The surface this antibody Fv covers on Hfq, an RNA chaperone from a Deltaproteobacteria bacterium, is mostly β-strand, with a helix to one side and the C-terminal tail to the other. It mixes exposed aromatic rings with charged side chains. Every structure and outcome here comes from computation, and none from experiment.

The target sequence: MKKVETAGRAPIKLQEQFLNRMRRERIWVAVELTSGQRLFGHITGFDNFCVYLKGYGEEEHLIYKHSIAYITPAPEGEKGG

The starting Fv: VH: QVQLVQSGAEVKKPGSSVKVSCKASGGSSISYMISWVRQAPGQGLEWMGWIIAISGLTNYAQKFQGRVIITADESSNTAYMELNSLKSEDTAVYYCAKKTWLGDKKGPKSYVLVMAIWGQGTMVTVSS VL: DIVLTQTPLSLPVSLGDQASISCRSSQSLLSSNGVNRLHWYLQKPGQSPKLLIYKASNRASGVPDRFSGSGSGTDFTLKISRVEAEDLGVYFCSQDLLASSRTFGAGTKLELK

The predicted pose of the binder on its target:
Amino acid sequence: MKKVETAGRAPIKLQEQFLNRMRRERIWVAVELTSGQRLFGHITGFDNFCVYLKGYGEEEHLIYKHSIAYITPAPEGEKGG
Amino acid sequence: QVQLVQSGAEVKKPGSSVKVSCKASGGSSISYMISWVRQAPGQGLEWMGWIIAISGLTNYAQKFQGRVIITADESSNTAYMELNSLKSEDTAVYYCAKKTWLGDKKGPKSYVLVMAIWGQGTMVTVSS
Amino acid sequence: DIVLTQTPLSLPVSLGDQASISCRSSQSLLSSNGVNRLHWYLQKPGQSPKLLIYKASNRASGVPDRFSGSGSGTDFTLKISRVEAEDLGVYFCSQDLLASSRTFGAGTKLELK
């Protein structure tokens, strides 16, 4: 029996393509955590378990994927403004 | 300016499925986040779920988990909401809404993603 | 599950009156970024909801300055300084604190006496 596929979910391959595109194109993103905390920055790398995010100024974050609710492009504002 | 145009009204029998479309026009925002919200006659608003079109990532309200499927087609700039196993209490107007980044003078860390642009609504009537 | 309680549910007014609508949240809506994740919408008869106020106190584009929002944490207020005919309809508060849960108040119907 063919496994029922959830069309609205992001398969592993599509998730990796999305993350790689965000990194390659230097797209500013918002990372919303399951806690409701939101981080902003550029994705500088990722692996099976983590996403690396460089934020405003010298902020750097190692974010475990299981704590991420979503990632989406966001407007980049003036740093230290 | 972005506009959201939804598919027309539908009449369905209990146990069937409905798929409502939401086409964005007037902008370049295929990468947008779309929420689906319904409103039963004379009732308030009820969030169903959202999709991030460029990643395909979805999140469904617990009440609809297992019955709702939200998808997006980037080539046609259209999002879809499918609701299965319809019951009479699913009779409602179904809205799509595009989330828009909105900020203030406190700077970009205070930006929020808010349902700022709404479709016209699609009436779905479930009756025998 | 975050519950939003609006009062009153019906608010009869005369044109020119001041109107005040309350939204109380079962949990604080102040995010870790210091942002109140509370928004207000107006739904006129036969129309889709329209965003009025975001982040508790910021007017959306095109919204007249007679609308103001205030409050923080669990208690929020929408005020209309002088009600006009175009302001009649149902007002909803909404919260988006967590990605997995978005809720609305039951609505407040602003209507003529």
């Amino acid at each position: 029996m063919k496994k029922v596929e959830t069309a609205g979910r992001a398969p592993i391959k599509l998730q990796e393509q999305f993350l790689n595109r965000m990194r390659r194109e230097r797209i500013w993103v918002a990372v919303e955590l399951t806690s409701g905390q939101r981080l902003f920055g550029h994705i500088t790398g990722f692996d099976n378990f983590c996403v690396y995010l460089k934020g405003y100024g010298e902020e750097e974050h190692l974010i475990y994927k299981h704590s991420i609710a979503y990632i989406t492009p966001a407007p980049e504002g003036e740093k230290g403004g | 300016q972005v506009q959201l145009v939804q598919s027309g009204a539908e009449v369905k029998k209990p146990g069937s499925s409905v798929k409502v479309s939401c086409k964005a026009s007037g902008g370049s925002s295929i990468s947008y986040m779309i929420s689906w919200v319904r409103q039963a006659p004379g009732q308030g608003l009820e969030w169903m779920g959202w999709i991030i079109a460029i990643s395909g990532l979805t999140n469904y309200a617990q009440k609809f988990q297992g019955r709702v499927i939200i998808t997006a087609d980037e080539s046609s700039n259209t999002a879809y909401m499918e609701l299965n196993s319809l019951k009479s209490e699913d009779t409602a107007v179904y809205y799509c809404a595009k989330k828009t980044w909105l900020g203030d003078k406190k700077g970009p860390k205070s930006y929020v993603l808010v349902m700022a642009i709404w479709g016209q609504g699609t009436m779905v009537t479930v009756s025998s | 599950d975050i519950v939003l309680t609006q009062t009153p549910l019906s608010l009869p007014v005369s044109l020119g009156d001041q109107a005040s609508i309350s939204c109380r949240s079962s949990q604080s809506l102040l995010s870790s970024n210091g942002v109140n994740r509370l928004h207000w919408y107006l739904q006129k008869p036969g129309q889709s909801p329209k965003l009025l106020i975001y982040k508790a106190s910021n007017r959306a584009s095109g919204v007249p300055d007679r609308f103001s929002g205030s409050g923080s944490g669990t208690d929020f207020t929408l005020k209309i300084s002088r009600v006009e005919a175009e302001d009649l309809g149902v007002y909803f508060c909404s919260q988006d604190l967590l990605a997995s849960s978005r809720t609305f108040g039951a609505g407040t119907k602003l209507e003529l006496k």

Numbering runs sequentially along each chain. Antibody residues carry HC or LC, for heavy or light chain, and unprefixed residues belong to Hfq. Each variant is compared with the parent sequence, meaning the best design up to that point.

What do LC R37Y, L98K and A99G do to affinity? LC R37, in CDR-L1, sits near the like-charged R38 of Hfq. In CDR-L3, LC L98 grazes T34 to G36 and LC A99 rests against Y70. Together they lower predicted affinity. The tyrosine hydrogen-bonds to R38, the lysine meets S35 and the glycine backbone bonds to E32, but the Y70 contact goes, as does the bond from LC N33 to the R38 backbone. Those losses may outweigh any relief of charge repulsion.

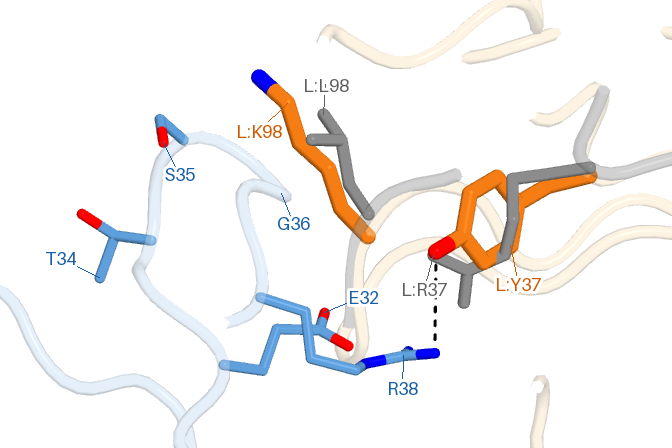
LC L98K and R37Y near target E32, S35 and R38, with old side chains gray, new ones orange and target residues blue. These views use one predicted model apiece and draw its polar contacts as dashes; the text follows the consensus of the predictions, so the two can differ.

Would you call HC L113H with LC D96E and L97M a gain or a loss? HC L113, in CDR-H3, only brushes R38, Y70 and T72. In CDR-L3, LC D96 has no steady partner and LC L97 skims E32 and G36. Seemingly a gain in predicted binding, and this becomes the parent sequence. The histidine and methionine stay marginal, but LC E96 forms a salt bridge with R38. Glutamate's extra methylene plausibly supplies the reach, though the three mutations share the credit.

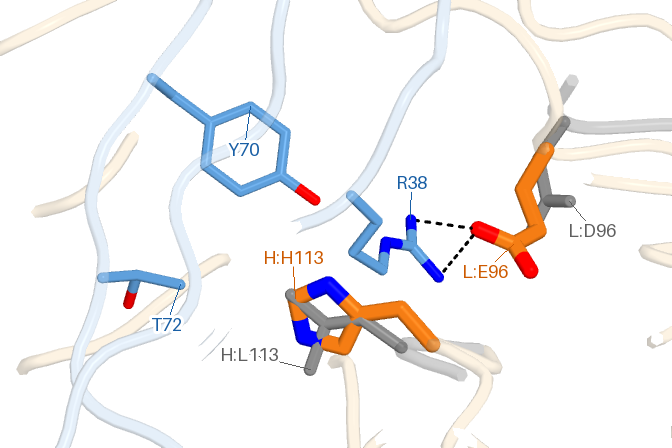
HC L113H and LC D96E with target R38, Y70 and T72.

Where would you place LC N33E with A99I: affinity-enhancing, reducing or neutral? LC N33, in CDR-L1, bonds to the R38 backbone, and LC A99 touches Y70. Affinity-reducing, by prediction. The antibody shifts, the glutamate hardly reaches Q37 and R38, and the isoleucine finds no lasting contact. An acid placed near an arginine need not pair with it, and the branched isoleucine may be too bulky here.

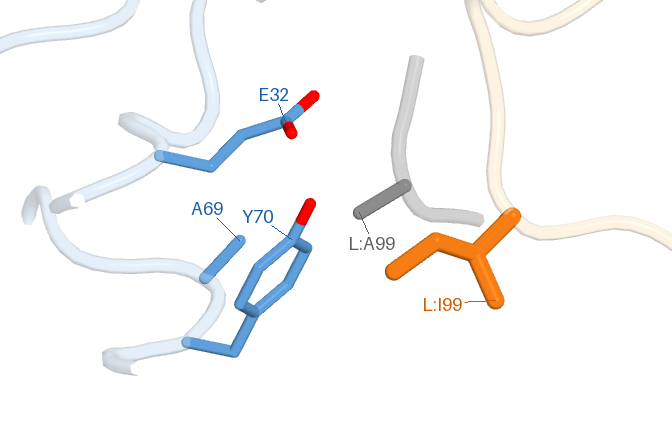
LC A99I with target E32, A69 and Y70.

Is binding impaired by HC S55I and G107S? HC S55, in CDR-H2, lies against F18 on the target's helix, while HC G107, in CDR-H3, has no steady contact. Not at all; predicted binding is enhanced, and both are carried forward. The isoleucine keeps the F18 contact, probably giving the ring a better hydrophobic partner, and the serine stays clear of Hfq. Elsewhere, HC H113 now hydrogen-bonds to Y70, and HC K105 bonds to E78 backbone to backbone.

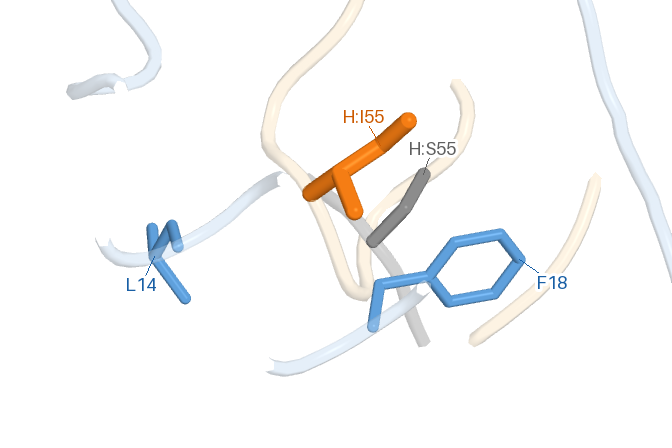
HC S55I with target L14 and F18.

Is it true that HC Y111G with LC R37Y would impair recognition? HC Y111, in CDR-H3, lies against F40 and P75 and bonds to R38 through its backbone. LC R37 now has a salt bridge to E32 and a bond to the G36 backbone. True; predicted recognition suffers badly. The variant cannot be placed reliably on Hfq, so its contacts are unknown. Removing an aromatic ring and a salt bridge together may simply cost too much.

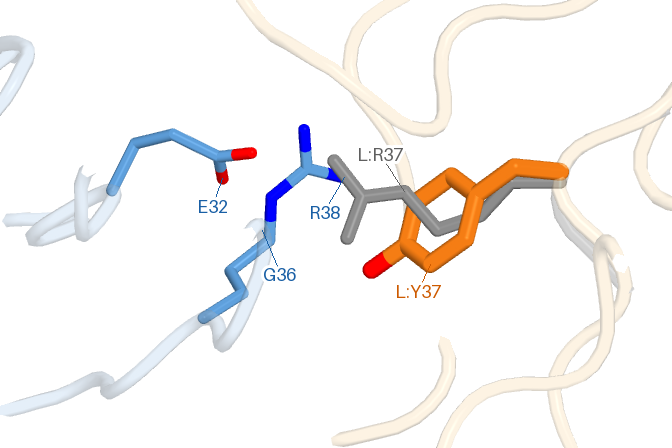
LC R37Y, laid onto the parent's pose, with target E32, G36 and R38.

How does affinity respond to HC I55T, V112L and H113K? HC I55 covers F18, while in CDR-H3, HC V112 just reaches R38 and HC H113 bonds to Y70. Predicted affinity falls sharply, and no dependable binding arrangement emerges. Threonine offers less hydrophobic surface and lysine could bring positive charge near R38, but these are guesses.

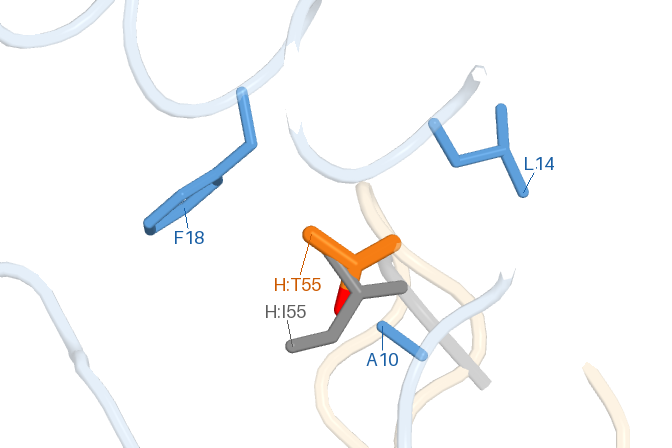
HC I55T with target A10, L14 and F18.

Are LC R37L and A99V, in your view, a gain or a loss? The arginine holds E32 and G36, and the alanine touches Y70. Seemingly a heavy loss in predicted binding. The valine meets E32, A69 and Y70, but the leucine has no stable partner, and the links from HC Y111 to F40 and HC H113 to Y70 disappear. Extra nonpolar contact apparently cannot replace the arginine's polar bonds.

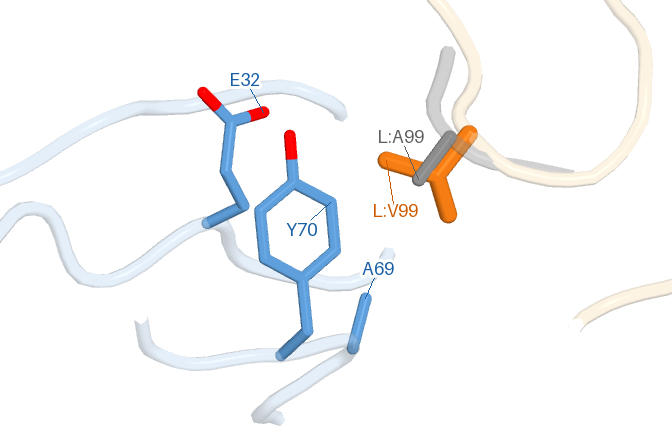
LC A99V with target E32, A69 and Y70.

Which category fits HC W50E with LC E96D? HC W50, in CDR-H2, presses against Y70, and LC E96 pairs with R38. The pair is predicted to be affinity-reducing. The new glutamate scarcely meets Y70, the aspartate loses the salt bridge, and HC H113 again lets go of Y70. Aspartate has now missed R38 in two settings, which supports the argument about reach, although losing the tryptophan could matter as much.

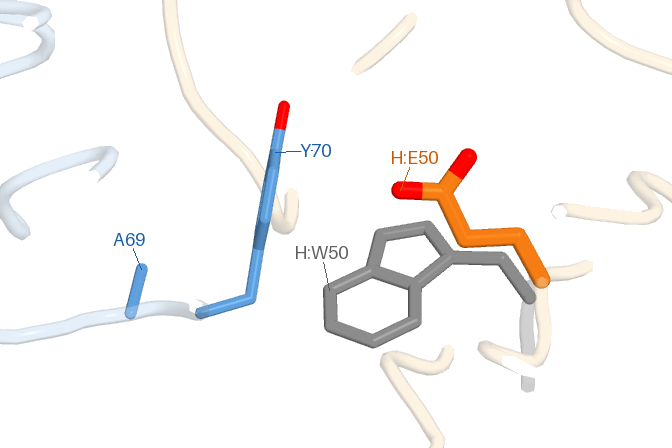
HC W50E with target A69 and Y70.

Do HC Y32L and K105V impair binding? HC Y32, in CDR-H1, rests on P73, and HC K105, in CDR-H3, lies along E78 and bonds to its backbone. Yes, predicted binding is impaired. Both replacements keep those contacts, though the more distant bond from HC H113 to Y70 is lost. The local contacts do not explain this result.

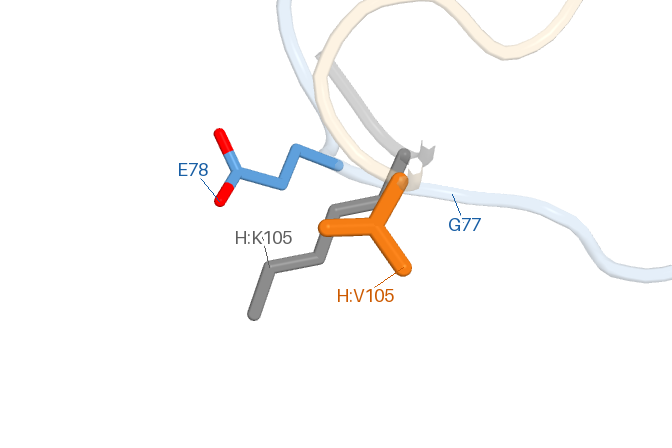
HC K105V with target G77 and E78.

Suppose someone claims that HC P108L with LC R37V would impair recognition; is that true? HC P108, in CDR-H3, touches Y56, G77 and G81, and LC R37 holds E32 and G36. True, recognition is expected to weaken. The leucine reaches W28 in place of G81, but the valine only grazes R38, and the salt bridge from LC E96 to R38 breaks too. The damage probably lies in this charged cluster, though the leucine may contribute.

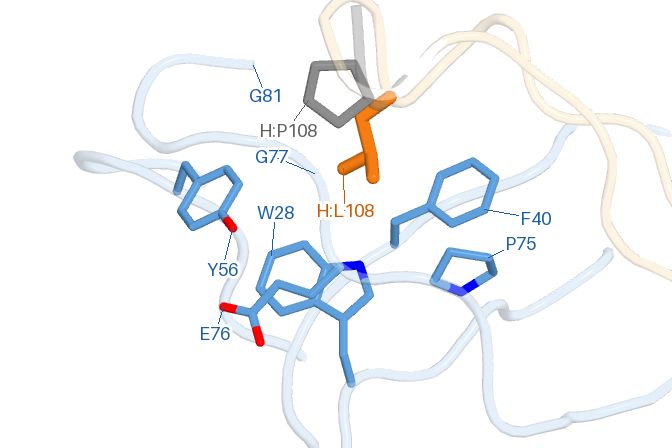
HC P108L with target W28, Y56, G77 and G81.

What happens to affinity with HC G56R, HC L57A and LC R37W? In CDR-H2, HC G56 skims R9 and HC L57 lies against Y70, while LC R37 has its E32 and G36 bonds. Computed affinity drops steeply. The new arginine makes only glancing contacts, the alanine falls short of Y70, and the tryptophan leans on R38 without the old polar bonds. Weakening the hold on both Y70 and E32 is the likely cost.

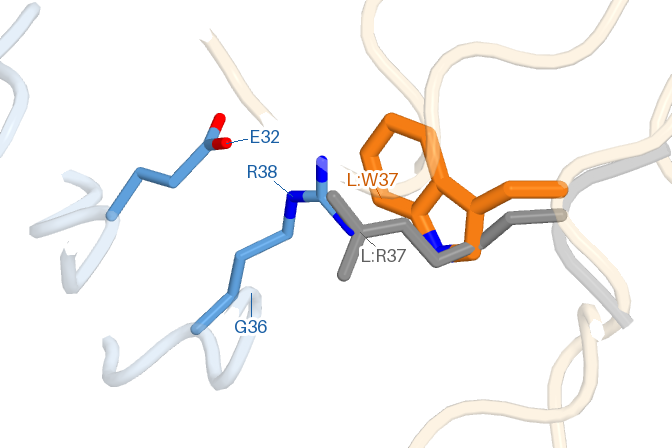
LC R37W with target E32, G36 and R38.

Gain or loss, would you say, for HC Y32E, W50H and Y111T? These three aromatics rest on P73, on Y70, and on F40 and P75, respectively. Seemingly a large loss in modelled binding. The histidine still meets Y70, but the glutamate leaves P73 and the threonine hardly reaches R38 and F40. Smaller, more polar side chains appear to cover these target rings poorly.

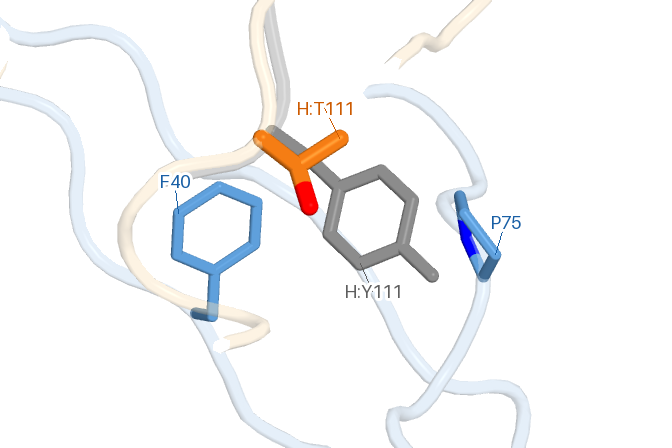
HC Y111T with target F40 and P75.

How would you categorise HC Y32F with P108G? The tyrosine sits on P73, and the proline touches Y56, G77 and G81. They are predicted to be affinity-enhancing, and both join the parent sequence. Phenylalanine keeps the P73 contact, so the hydroxyl seems dispensable. The glycine bonds backbone to backbone with K79 and G80, and HC K109 does likewise with G80. Proline lacks an amide hydrogen and restricts the backbone, so glycine plausibly frees the loop to pair with the tail, though neither mutation is tested alone.

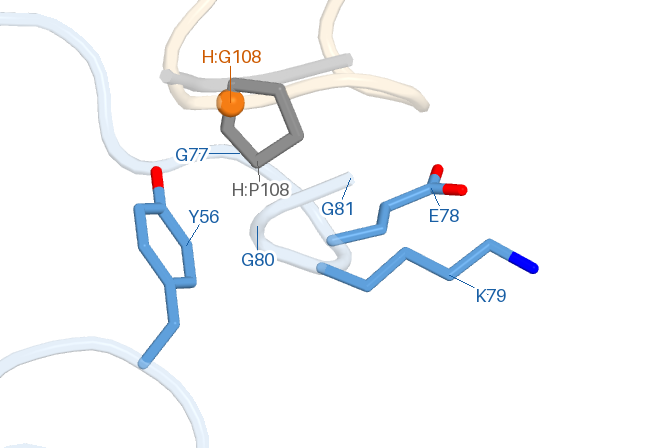
HC P108G with target Y56 and the tail from G77 to G81.

Is binding impaired by HC G108S with LC R37K? The glycine bonds to K79 and G80, and the arginine to E32 and G36. Yes, severely, according to the prediction. The serine trades its bonds for new ones to W28, Y56 and the backbones of P75 and G77. The lysine loses both partners yet stays near the like-charged R38. Positive charge alone may not substitute for arginine's branched, hydrogen-bonding head.

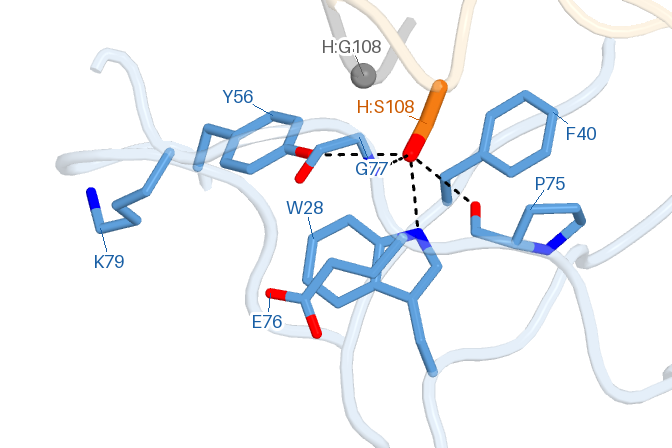
HC G108S with target W28, Y56, P75, G77 and K79.

True or false, that HC W50Y with Y111R would impair recognition? The tryptophan lies against Y70, and the tyrosine against F40 and P75. True; predicted recognition is greatly impaired, and no trustworthy placement is found. Arginine would put a charge on a nonpolar patch close to R38, which may be the trouble, but the smaller ring at HC 50 cannot be cleared of blame.

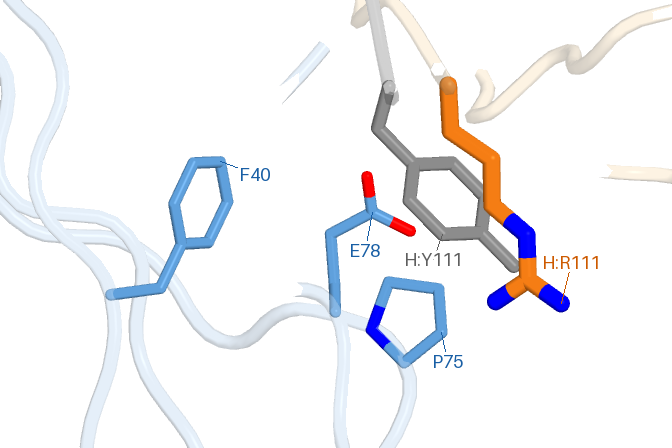
HC Y111R with target F40, P75 and E78.

What do HC G56R, HC G108L and LC R37Y do to affinity? HC G56 brushes L14, HC G108 pairs with the tail, and LC R37 holds E32 and G36. They lower predicted affinity greatly. The new arginine stays peripheral, the leucine settles against W28, F40, Y56 and G77, and the tyrosine bonds to R38. The tail pairing and the E32 bridge are gone, and HC W101 loses R38 and T72. Added bulk apparently does not repay those losses.

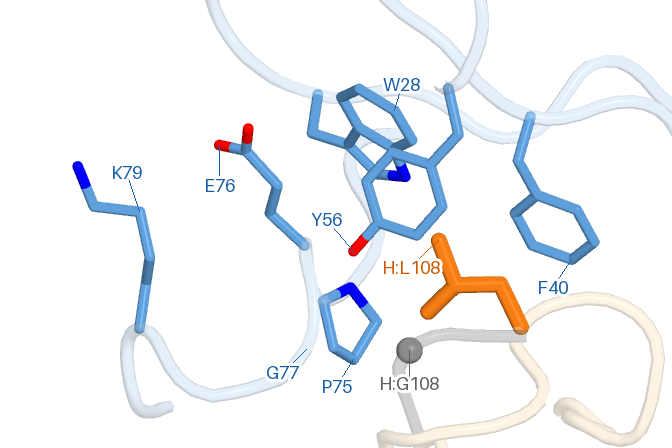
HC G108L with target W28, F40, Y56, G77 and K79.

Would you judge HC W50F with LC E96A a gain or a loss? The tryptophan meets Y70, and the glutamate bridges to R38 while lying near the like-charged E32. Seemingly a major loss in predicted binding, with the antibody's position left uncertain. Alanine cannot form the bridge and phenylalanine offers a smaller ring, so either could be responsible.

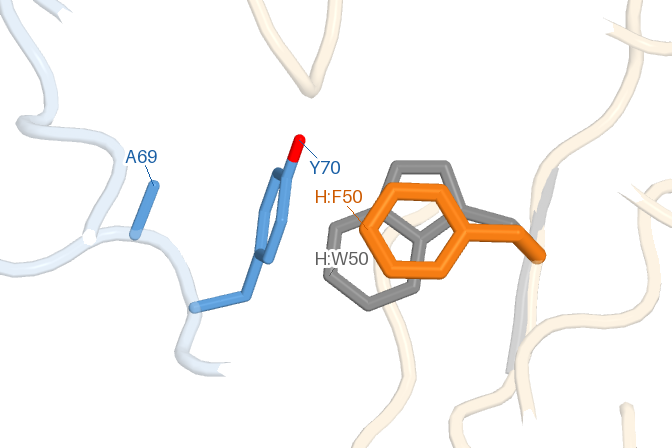
HC W50F, laid onto the parent's pose, with target A69 and Y70.

Do HC W101F, Y111W and H113L enhance affinity, reduce it or leave it alone? All lie in CDR-H3. HC W101 nestles among A30, R38, F40, A74 and P75 and bonds to T72 and the P73 backbone, HC Y111 covers F40 and P75, and HC H113 bonds to Y70. They reduce predicted affinity. The new tryptophan keeps the tyrosine's contacts, but the phenylalanine loses F40 and its hydrogen bonds, and the leucine only skims R38 and Y70. The missing ring nitrogens at HC 101 and 113 are a plausible cause.

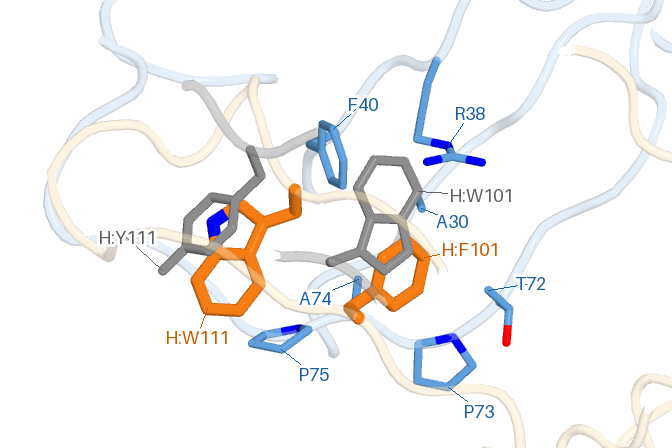
HC W101F and Y111W with target A30, R38, F40 and T72 to P75.

The best design overall carries HC Y32F, S55I, G107S, P108G and L113H with LC D96E and L97M. It is predicted to bind far better than the starting Fv, and its interface is modelled with confidence.

Its sequence: VH: QVQLVQSGAEVKKPGSSVKVSCKASGGSSISFMISWVRQAPGQGLEWMGWIIAIIGLTNYAQKFQGRVIITADESSNTAYMELNSLKSEDTAVYYCAKKTWLGDKKSGKSYVHVMAIWGQGTMVTVSS VL: DIVLTQTPLSLPVSLGDQASISCRSSQSLLSSNGVNRLHWYLQKPGQSPKLLIYKASNRASGVPDRFSGSGSGTDFTLKISRVEAEDLGVYFCSQEMLASSRTFGAGTKLELK

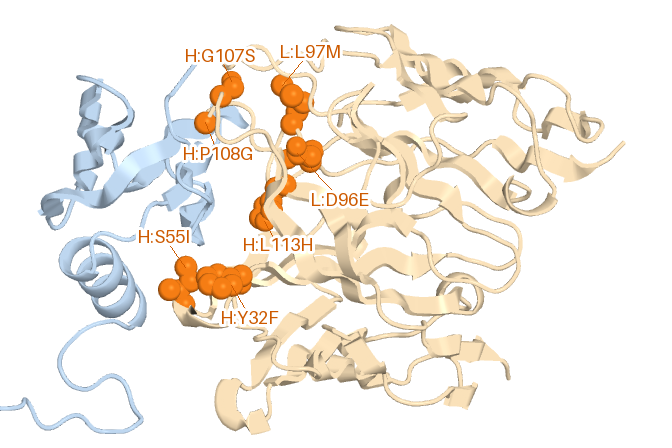
The final complex, with Hfq pale blue, the antibody pale orange and side chains that differ from the start as orange spheres.

What, then, does this target want? Since mutations always come in groups, each preference is an inference. The predictions favor large nonpolar or aromatic side chains over Hfq's exposed rings: HC W50 and L57 at Y70, HC I55 at F18, HC F32 at P73, and HC W101 and Y111 at F40 and P75. Ring nitrogens add hydrogen bonds at HC W101 and H113.

They also favor charges with the right reach and shape, with LC E96 for R38, LC R37 for E32, HC K105 for E78 and HC K109 for E59. Glycine at HC 108 suits backbone pairing with the tail, and alanine suits LC 99.

What they disfavor is shrinking the aromatics at HC 50, 101 and 111, shortening LC E96, or putting a side chain back on HC G108. Every variant that replaces LC R37 is also predicted to bind less well, even though that arginine sits beside the target's own R38.